# Editing a minibinder against the ParE toxin

The binder covered a mostly helical face of ParE, the toxin of a type II toxin-antitoxin system from Chitinophagaceae. This surface combined a hydrophobic patch, a polar and partly acidic rim, and the edge of the N-terminal strand.

Target sequence: MQINYTTDAFYALIQLVNYIESKNTQGAGLRWLSRFEKFLERKLKSASQIKLCNNIAFQQLNLRCIYFNEWIVAFSVYEDSVLIEALLHKSRISD

Starting binder, 78 residues: MTELERLKEKAKEPIKEYPELVEQAVREHQEEFGEGFKLVVKDGEAVVIGEGAEAERKTARLLRRLLIAFSIVWNRNN

This is the structural model for those sequences.
């Protein structure tokens, strides 16, 4: 399964990893990234079976959501790929 | 323009500026995923060569990790 990021989602990922690095010991950001990447590969194997997000705006965009710790990953599904379209803290989005 | 094309473009300058980070990232990527891609220097740039969907996937993953590593080093020094 090919996993791609929009420009905005990738910049959000960069900022998140740097935030984690700044609040923890050196190297924590890249270690978090490794766990996040493995989580995506595991969960998105069945991406087309994942329900649409609860948030109305994301539903109207046909986005599906998964959760990693306190972070929401919103994505769309294509024939041979998944596009990560948003990455944000769960407190920034309502159901 | 594909995400891979954007990643390659964004990585051109940082690859030249931080060659040791490139070598480390390639080594770590190879240890995690095994063999299946080549790093080639062309025109003074390190370029990841890939054919097919699997090679493109591995290349994109490597370039994302490199760009993130570069951003961490940049923020640490500034």
């Amino acid at each position: 399964m090919q996993i791609n990021y929009t420009t905005d989602a990738f910049y959000a990922l960069i900022q998140l990893v740097n935030y984690i690095e700044s609040k923890n010991t050196q190297g924590a950001g890249l270690r978090w990234l490794s766990r996040f990447e493995k989580f995506l590969e595991r969960k998105l194997k069945s991406a087309s079976q994942i329900k649409l997000c609860n948030n109305i705006a994301f539903q109207q965009l046909n986005l599906r959501c998964i959760y990693f710790n306190e972070w929401i990953v919103a994505f769309s599904v294509y024939e041979d790929s998944v596009l990560i379209e948003a990455l944000l803290h769960k407190s920034r989005i309502s159901d | 323009m594909t995400e891979l094309e954007r990643l390659k473009e964004k990585a051109k300058e940082p690859i030249k500026e931080y060659p040791e980070l490139v070598e480390q990232a390639v080594r770590e990527h190879q240890e995690e995923f095994g063999e299946g891609f080549k790093l080639v220097v062309k025109d003074g740039e390190a370029v990841v060569i890939g054919e097919g969907a699997e090679a493109e996937r591995k290349t994109a993953r490597l370039l994302r990790r490199l760009l993130i590593a570069f951003s961490i080093v940049w923020n640490r020094n500034n």

All structures and effects here are predictions; none was measured. Each design was built on the baseline, the best design so far, and compared with it. Residues belong to the binder unless marked as the target's.

## 1. I68T

I68T weakened the modelled interaction. From helix 3, I68 had packed against target F10, L13, I14, V17 and L33. The smaller, more polar threonine reached only target V17, L30 and L33, probably leaving the hydrophobic patch underfilled.

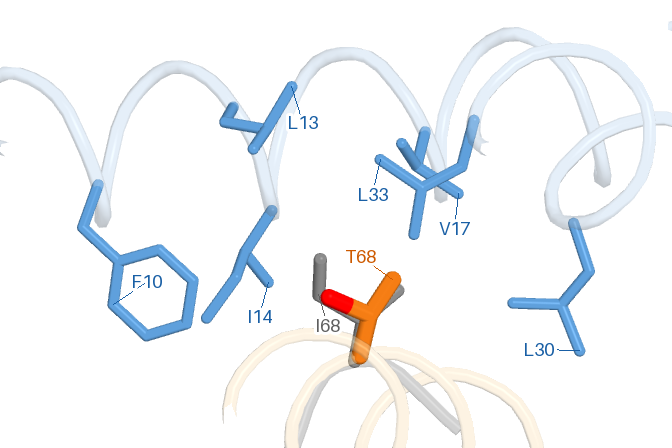
I68T beside target F10, L13, I14, V17, L30 and L33, with the old side chain gray, the new one orange and target residues blue. Dashes in these pictures mark polar contacts in a single prediction; some don't hold up in repeat predictions, and the text doesn't count them.

## 2. R57N+R64M+S71D

R57N+R64M+S71D ranked far worse and could not be placed reliably. In helix 3, R57 had formed a salt bridge with target E41, and S71 a hydrogen bond with target N18. R64 had bonded to the target's I3 backbone while lying against its Y5 and F10. Any of these losses could have mattered.

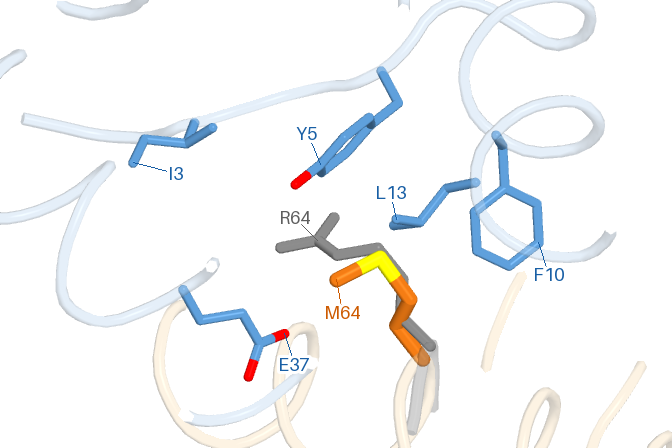
R64M with target I3, Y5, F10, L13 and E37.

## 3. A53K+A69S+R76Q

A53K+A69S+R76Q left the ranking about the same. Loop position 53 and helix 3 position 69 only grazed target Q2 and L30, respectively, before and after. Position 76 traded a faint contact with target Q26 for one with target E21. These peripheral edits were not kept.

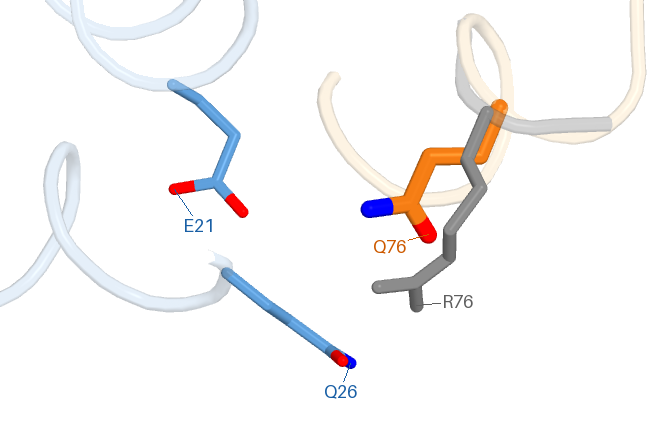
R76Q near target E21 and Q26.

## 4. R6N+Q30N+R61L

R6N+Q30N+R61L was predicted to bind better and became the baseline. In helix 1, N6 lost the arginine's hydrogen bond to target T7, while position 30 in helix 2 had no steady contact either way. L61 in helix 3 still leaned on target E37 but gave up salt bridges to it and target E41.

Meanwhile, E32 and F33 in helix 2 gained contacts around target S34 and K38. These may have compensated, but no single edit could be credited.

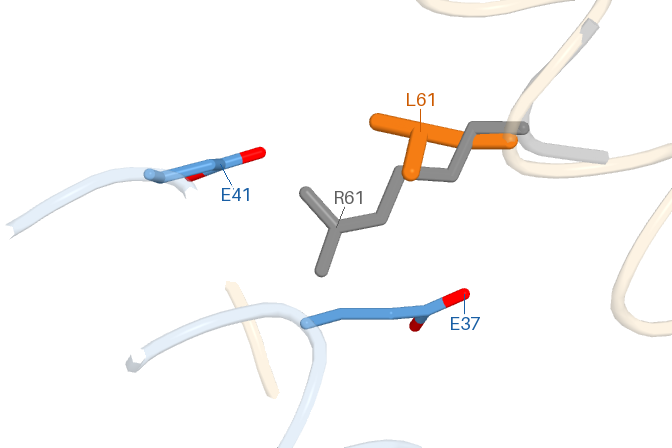
R61L beside target E37 and E41.

## 5. E3V+L67Q+S71Y

With E3V+L67Q+S71Y, the ranking was far worse and no dependable pose emerged. E3 in helix 1 had hydrogen-bonded to the target's Y5 backbone, which a valine side chain cannot do. In helix 3, polar glutamine replaced the leucine against target F10, and bulky tyrosine replaced the serine bonded to target N18. Each was a plausible cause.

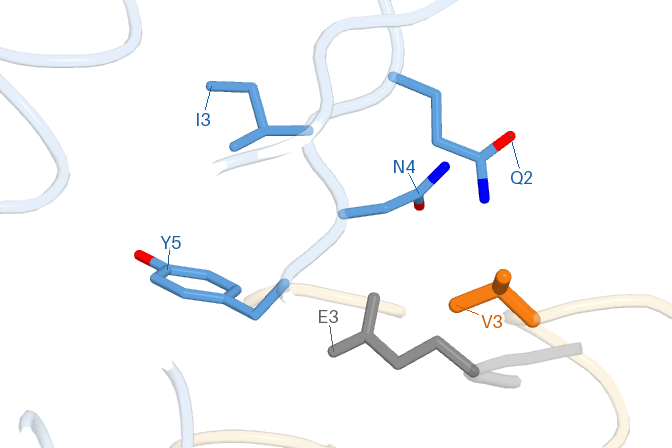
E3V with target Q2, I3, N4 and Y5.

## 6. A53K+I68M+I72R

A53K+I68M+I72R ranked far worse, with an uncertain binding position. K53 had appeared harmlessly in design 3, casting suspicion on the helix 3 edits. Flexible methionine may have fitted the hydrophobic patch poorly, while arginine put a charge where I72 had rested on target L30 and E21.

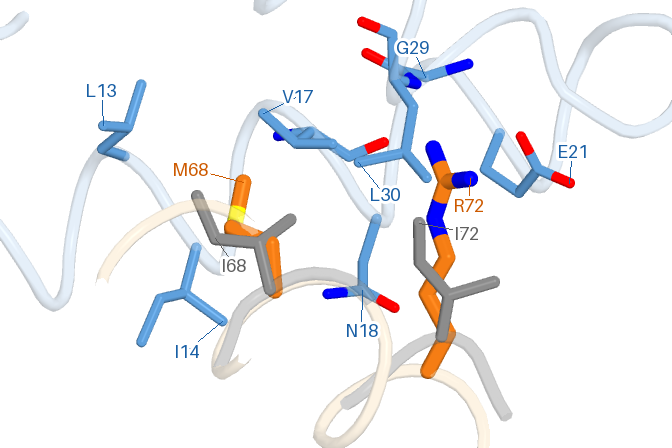
I68M+I72R overlaid on the baseline pose, with target L13, I14, V17, N18, E21, G29 and L30.

## 7. T59A

T59A was predicted to weaken binding. Neither side chain at this helix 3 position held a steady target contact. E32 and F33 lost their contacts with target S34 and K38, and R65 regained a salt bridge to target E37. Any effect was presumably indirect.

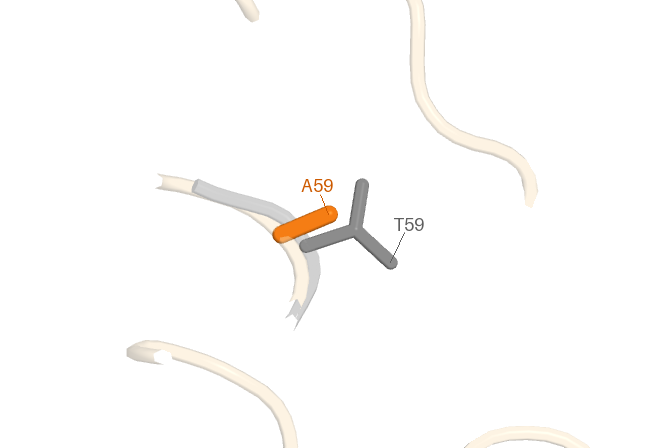
T59A, with no target residue close enough to draw.

## 8. R57Q+R65F+I72N

R57Q+R65F+I72N ranked far worse, and its pose was unreliable. Glutamine removed the charge paired with target E41. Phenylalanine could not reproduce R65's hydrogen bond to target S34, and asparagine was probably a poor substitute for I72 against target L30. These helix 3 effects could not be separated.

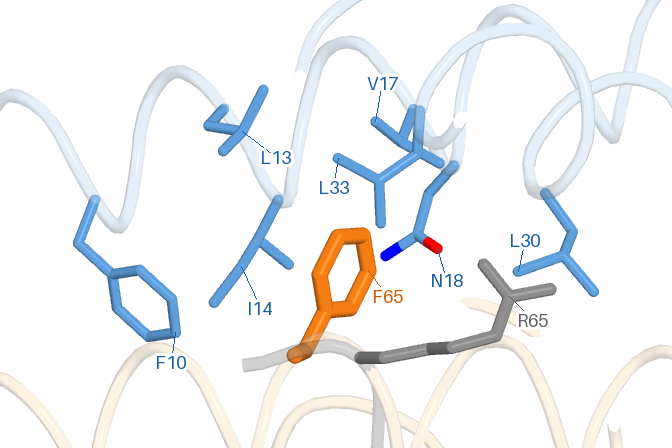
R65F among target F10, L13, I14, V17, N18, L30 and L33.

## 9. R57E

R57E left the modelled interaction essentially unchanged and was not kept. Glutamate still packed against target Q2 but lost the salt bridge to target E41, suggesting that this ion pair contributed little overall. The helix 2 contacts also vanished, as in design 7, so their loss alone did not explain that result.

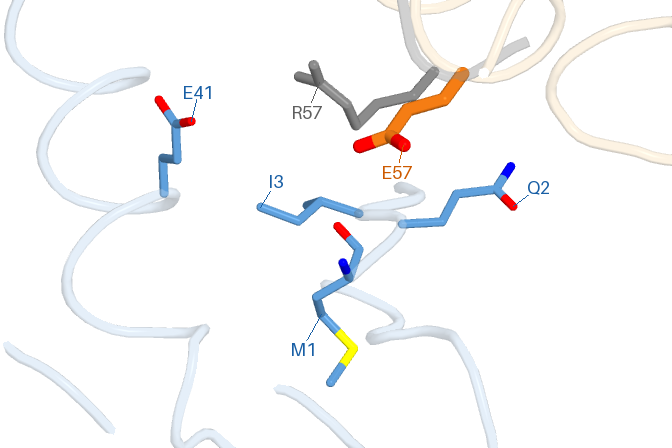
R57E with target M1, Q2, I3 and E41.

## 10. E32D+R57E+R64T

E32D+R57E+R64T ranked far worse and yielded no trustworthy pose. R57E alone had been neutral, pointing to the other edits. Aspartate shortened the helix 2 side chain paired with target K38, and threonine probably lacked R64's reach to the target's I3 backbone, Y5 and F10.

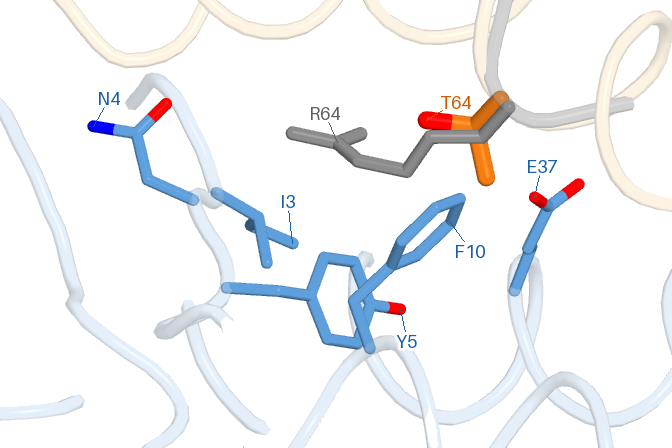
R64T beside target I3, N4, Y5, F10 and E37.

## 11. N6R+A55D+R57E

The modelled interaction grew stronger with N6R+A55D+R57E, which became the baseline. The restored R6 hydrogen-bonded to target T7 and the target's Y5 backbone. Loop position 55 still had no steady contact, and E57 packed against target Q2 without the old salt bridge. R6 offered the most direct explanation, though it was not tested alone.

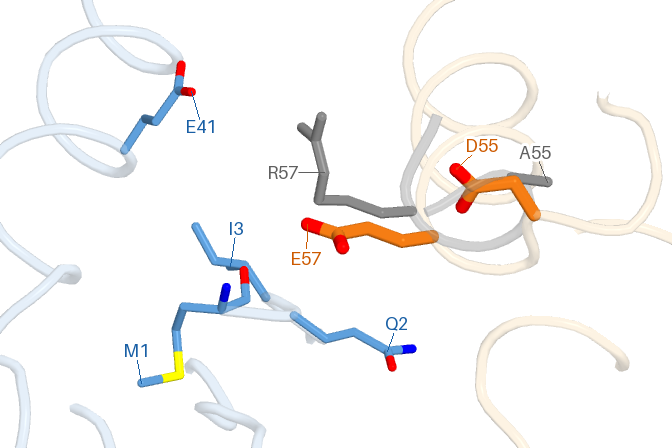
R57E+A55D near target M1, Q2, I3 and E41.

## 12. R64K

R64K was predicted to bind far worse. Lysine kept the positive charge, the bond to the target's I3 backbone and the packing on its Y5 and F10. However, E3 lost its hold on target Y5, and R6 its bond to target T7. Arginine's broad, flat tip may have set a geometry that also seated helix 1.

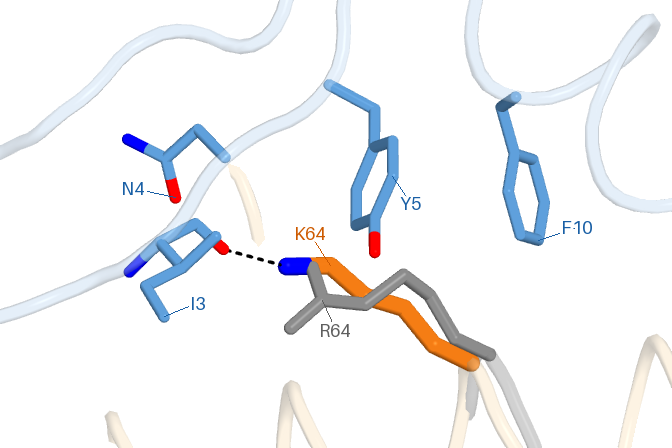
R64K with target I3, N4, Y5 and F10.

## 13. E57R+L67E+R76L

E57R+L67E+R76L ranked about level with the baseline, which stayed. R57 only brushed target M1 and Q2, and L76 lost the arginine's salt bridge to target E21. E67 packed against target F10 and I14, perhaps through its nonpolar stem. These helix 3 positions seemed tolerant, although opposing effects could have cancelled.

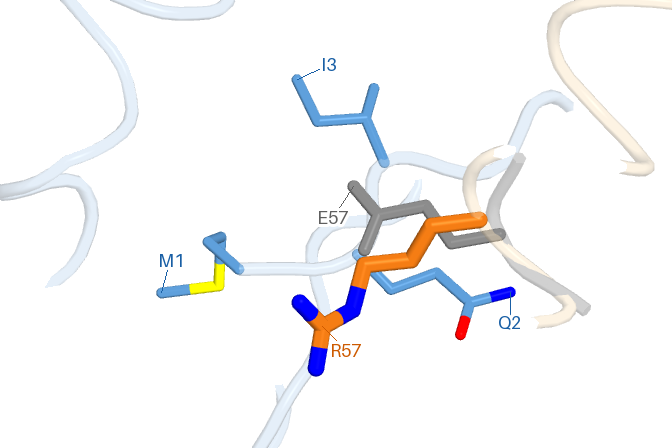
E57R near target M1, Q2 and I3.

## 14. R6N+L67H+A69R

For R6N+L67H+A69R, the modelled interaction was much weaker. N6 lost the hydrogen bonds to target Y5 and T7, while H67 still met target F10 and R69 only skimmed target L30. The lost bonds may have contributed, but R6N had also been part of an improvement in design 4.

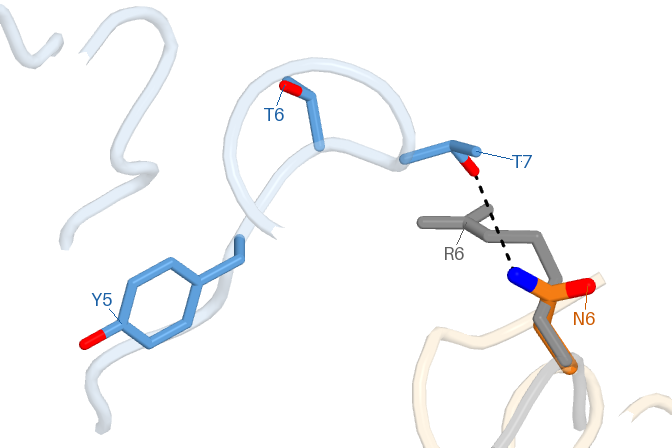
R6N beside target Y5, T6 and T7.

## 15. E3V+N75Q+R76F

E3V+N75Q+R76F ranked far worse, with no convincing placement. Valine again removed the side chain bonded to the target's Y5 backbone. Near the end of helix 3, glutamine lengthened a hydrogen-bond partner of target N18, and phenylalanine could not pair with target E21. E3V was shared with design 5 but never isolated.

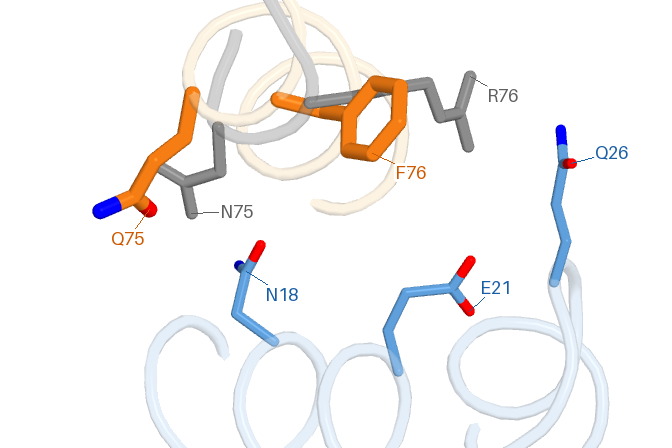
N75Q+R76F superposed on the baseline pose, with target N18, E21 and Q26.

## 16. E3Q+L67Y+I72M

E3Q+L67Y+I72M was predicted to weaken binding sharply. Q3 kept the backbone bond to target Y5 but no longer packed against that residue, and R6 lost its bond to target T7. Y67 touched target F10 and I14, and M72 stayed on target E21 and L30. These modest shifts did not clearly explain the drop.

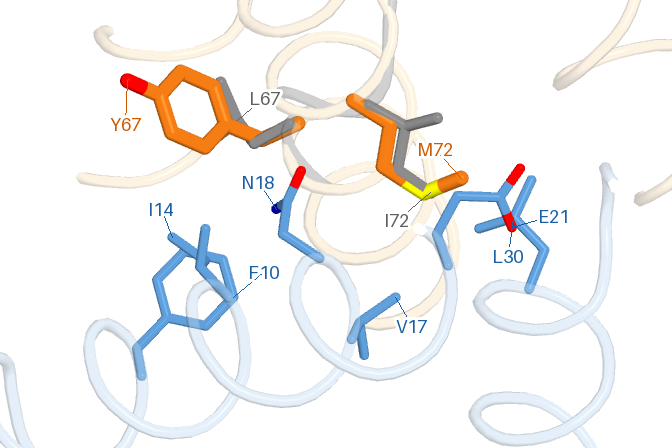
I72M+L67Y with target F10, I14, V17, N18, E21 and L30.

## 17. E57I+R64L+R76W

E57I+R64L+R76W ranked far worse and lacked a credible pose. Hydrophobic residues replaced charged ones facing target Q2, I3 and E21. Positions 57 and 76 had tolerated other changes, making R64L the likeliest cause: leucine's side chain cannot hydrogen-bond to the target's strand.

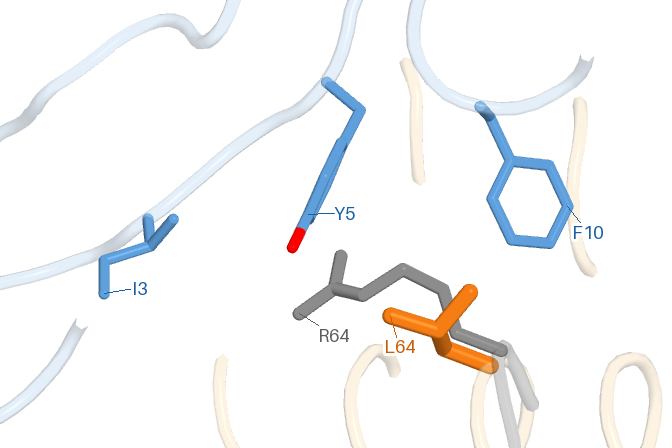
R64L laid onto the baseline pose, with target I3, Y5 and F10.

## 18. I72M

I72M alone made the modelled interaction far weaker. The pose shifted, taking position 72 from target E21 and L30 to glancing contacts with target A86 and L87. Isoleucine's compact, branched shape apparently mattered beyond its hydrophobicity, which may also explain design 16.

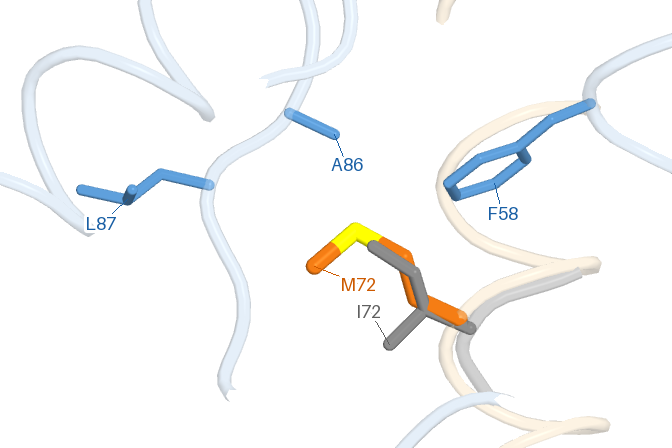
I72M with the old binder laid onto the new pose, beside target F58, A86 and L87.

## 19. L61R

L61R was predicted to strengthen binding and was kept. Leucine had by now only grazed target E37, whereas arginine packed against it. E32 regained target S34 and K38, forming a salt bridge with the latter, while R65 lost its bridge to target E37. A long, positive side chain probably suited this acidic rim, although R61 formed no salt bridge itself.

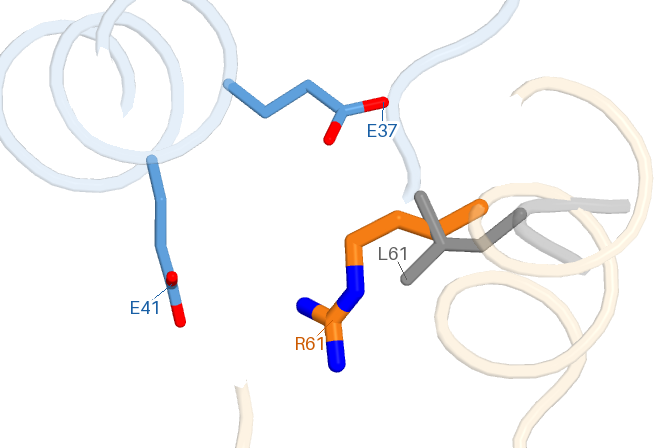
L61R beside target E37 and E41.

## What this target wants from a binder

Design 19 was the best overall and ranked far better than the start. With positions 6 and 61 restored, it differed only by Q30N+A55D+R57E. Its confidently predicted interface showed E57 hydrogen-bonding to target Q2 and the target's I3 backbone, though how the three edits shared the gain remained unresolved.

Final sequence: MTELERLKEKAKEPIKEYPELVEQAVREHNEEFGEGFKLVVKDGEAVVIGEGAEDEEKTARLLRRLLIAFSIVWNRNN

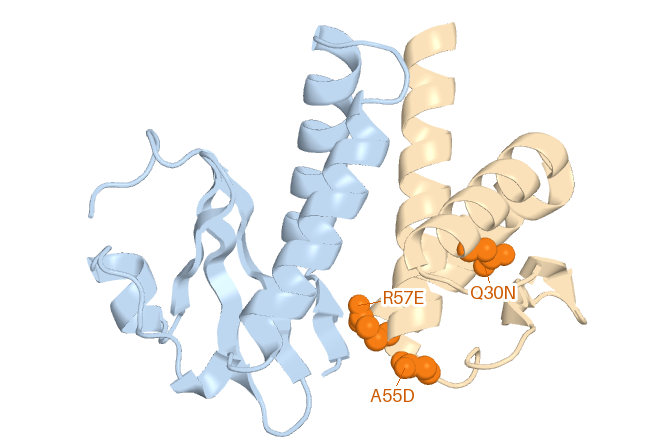
The final complex, with the target pale blue, the binder pale orange and side chains that differ from the start as orange spheres.

The predictions favor a core on helix 3: branched, hydrophobic I68 on the target's patch around F10 and L33, I72 against target L30, and arginine at 64 linking the target's strand to its aromatic residues. Arginine also beat leucine at 61, beside target E37.

Around that core, they favor polar partners, on less direct evidence: E3 and R6 at target Y5 and T7, E32 at target K38, R65 at target S34, and S71 and N75 at target N18. Positions 57, 67 and 76 appeared more forgiving.

They argue against a small polar residue at 68, and against even conservative replacements at 64 or 72. T59 was also best left alone, despite making no steady contact with the target.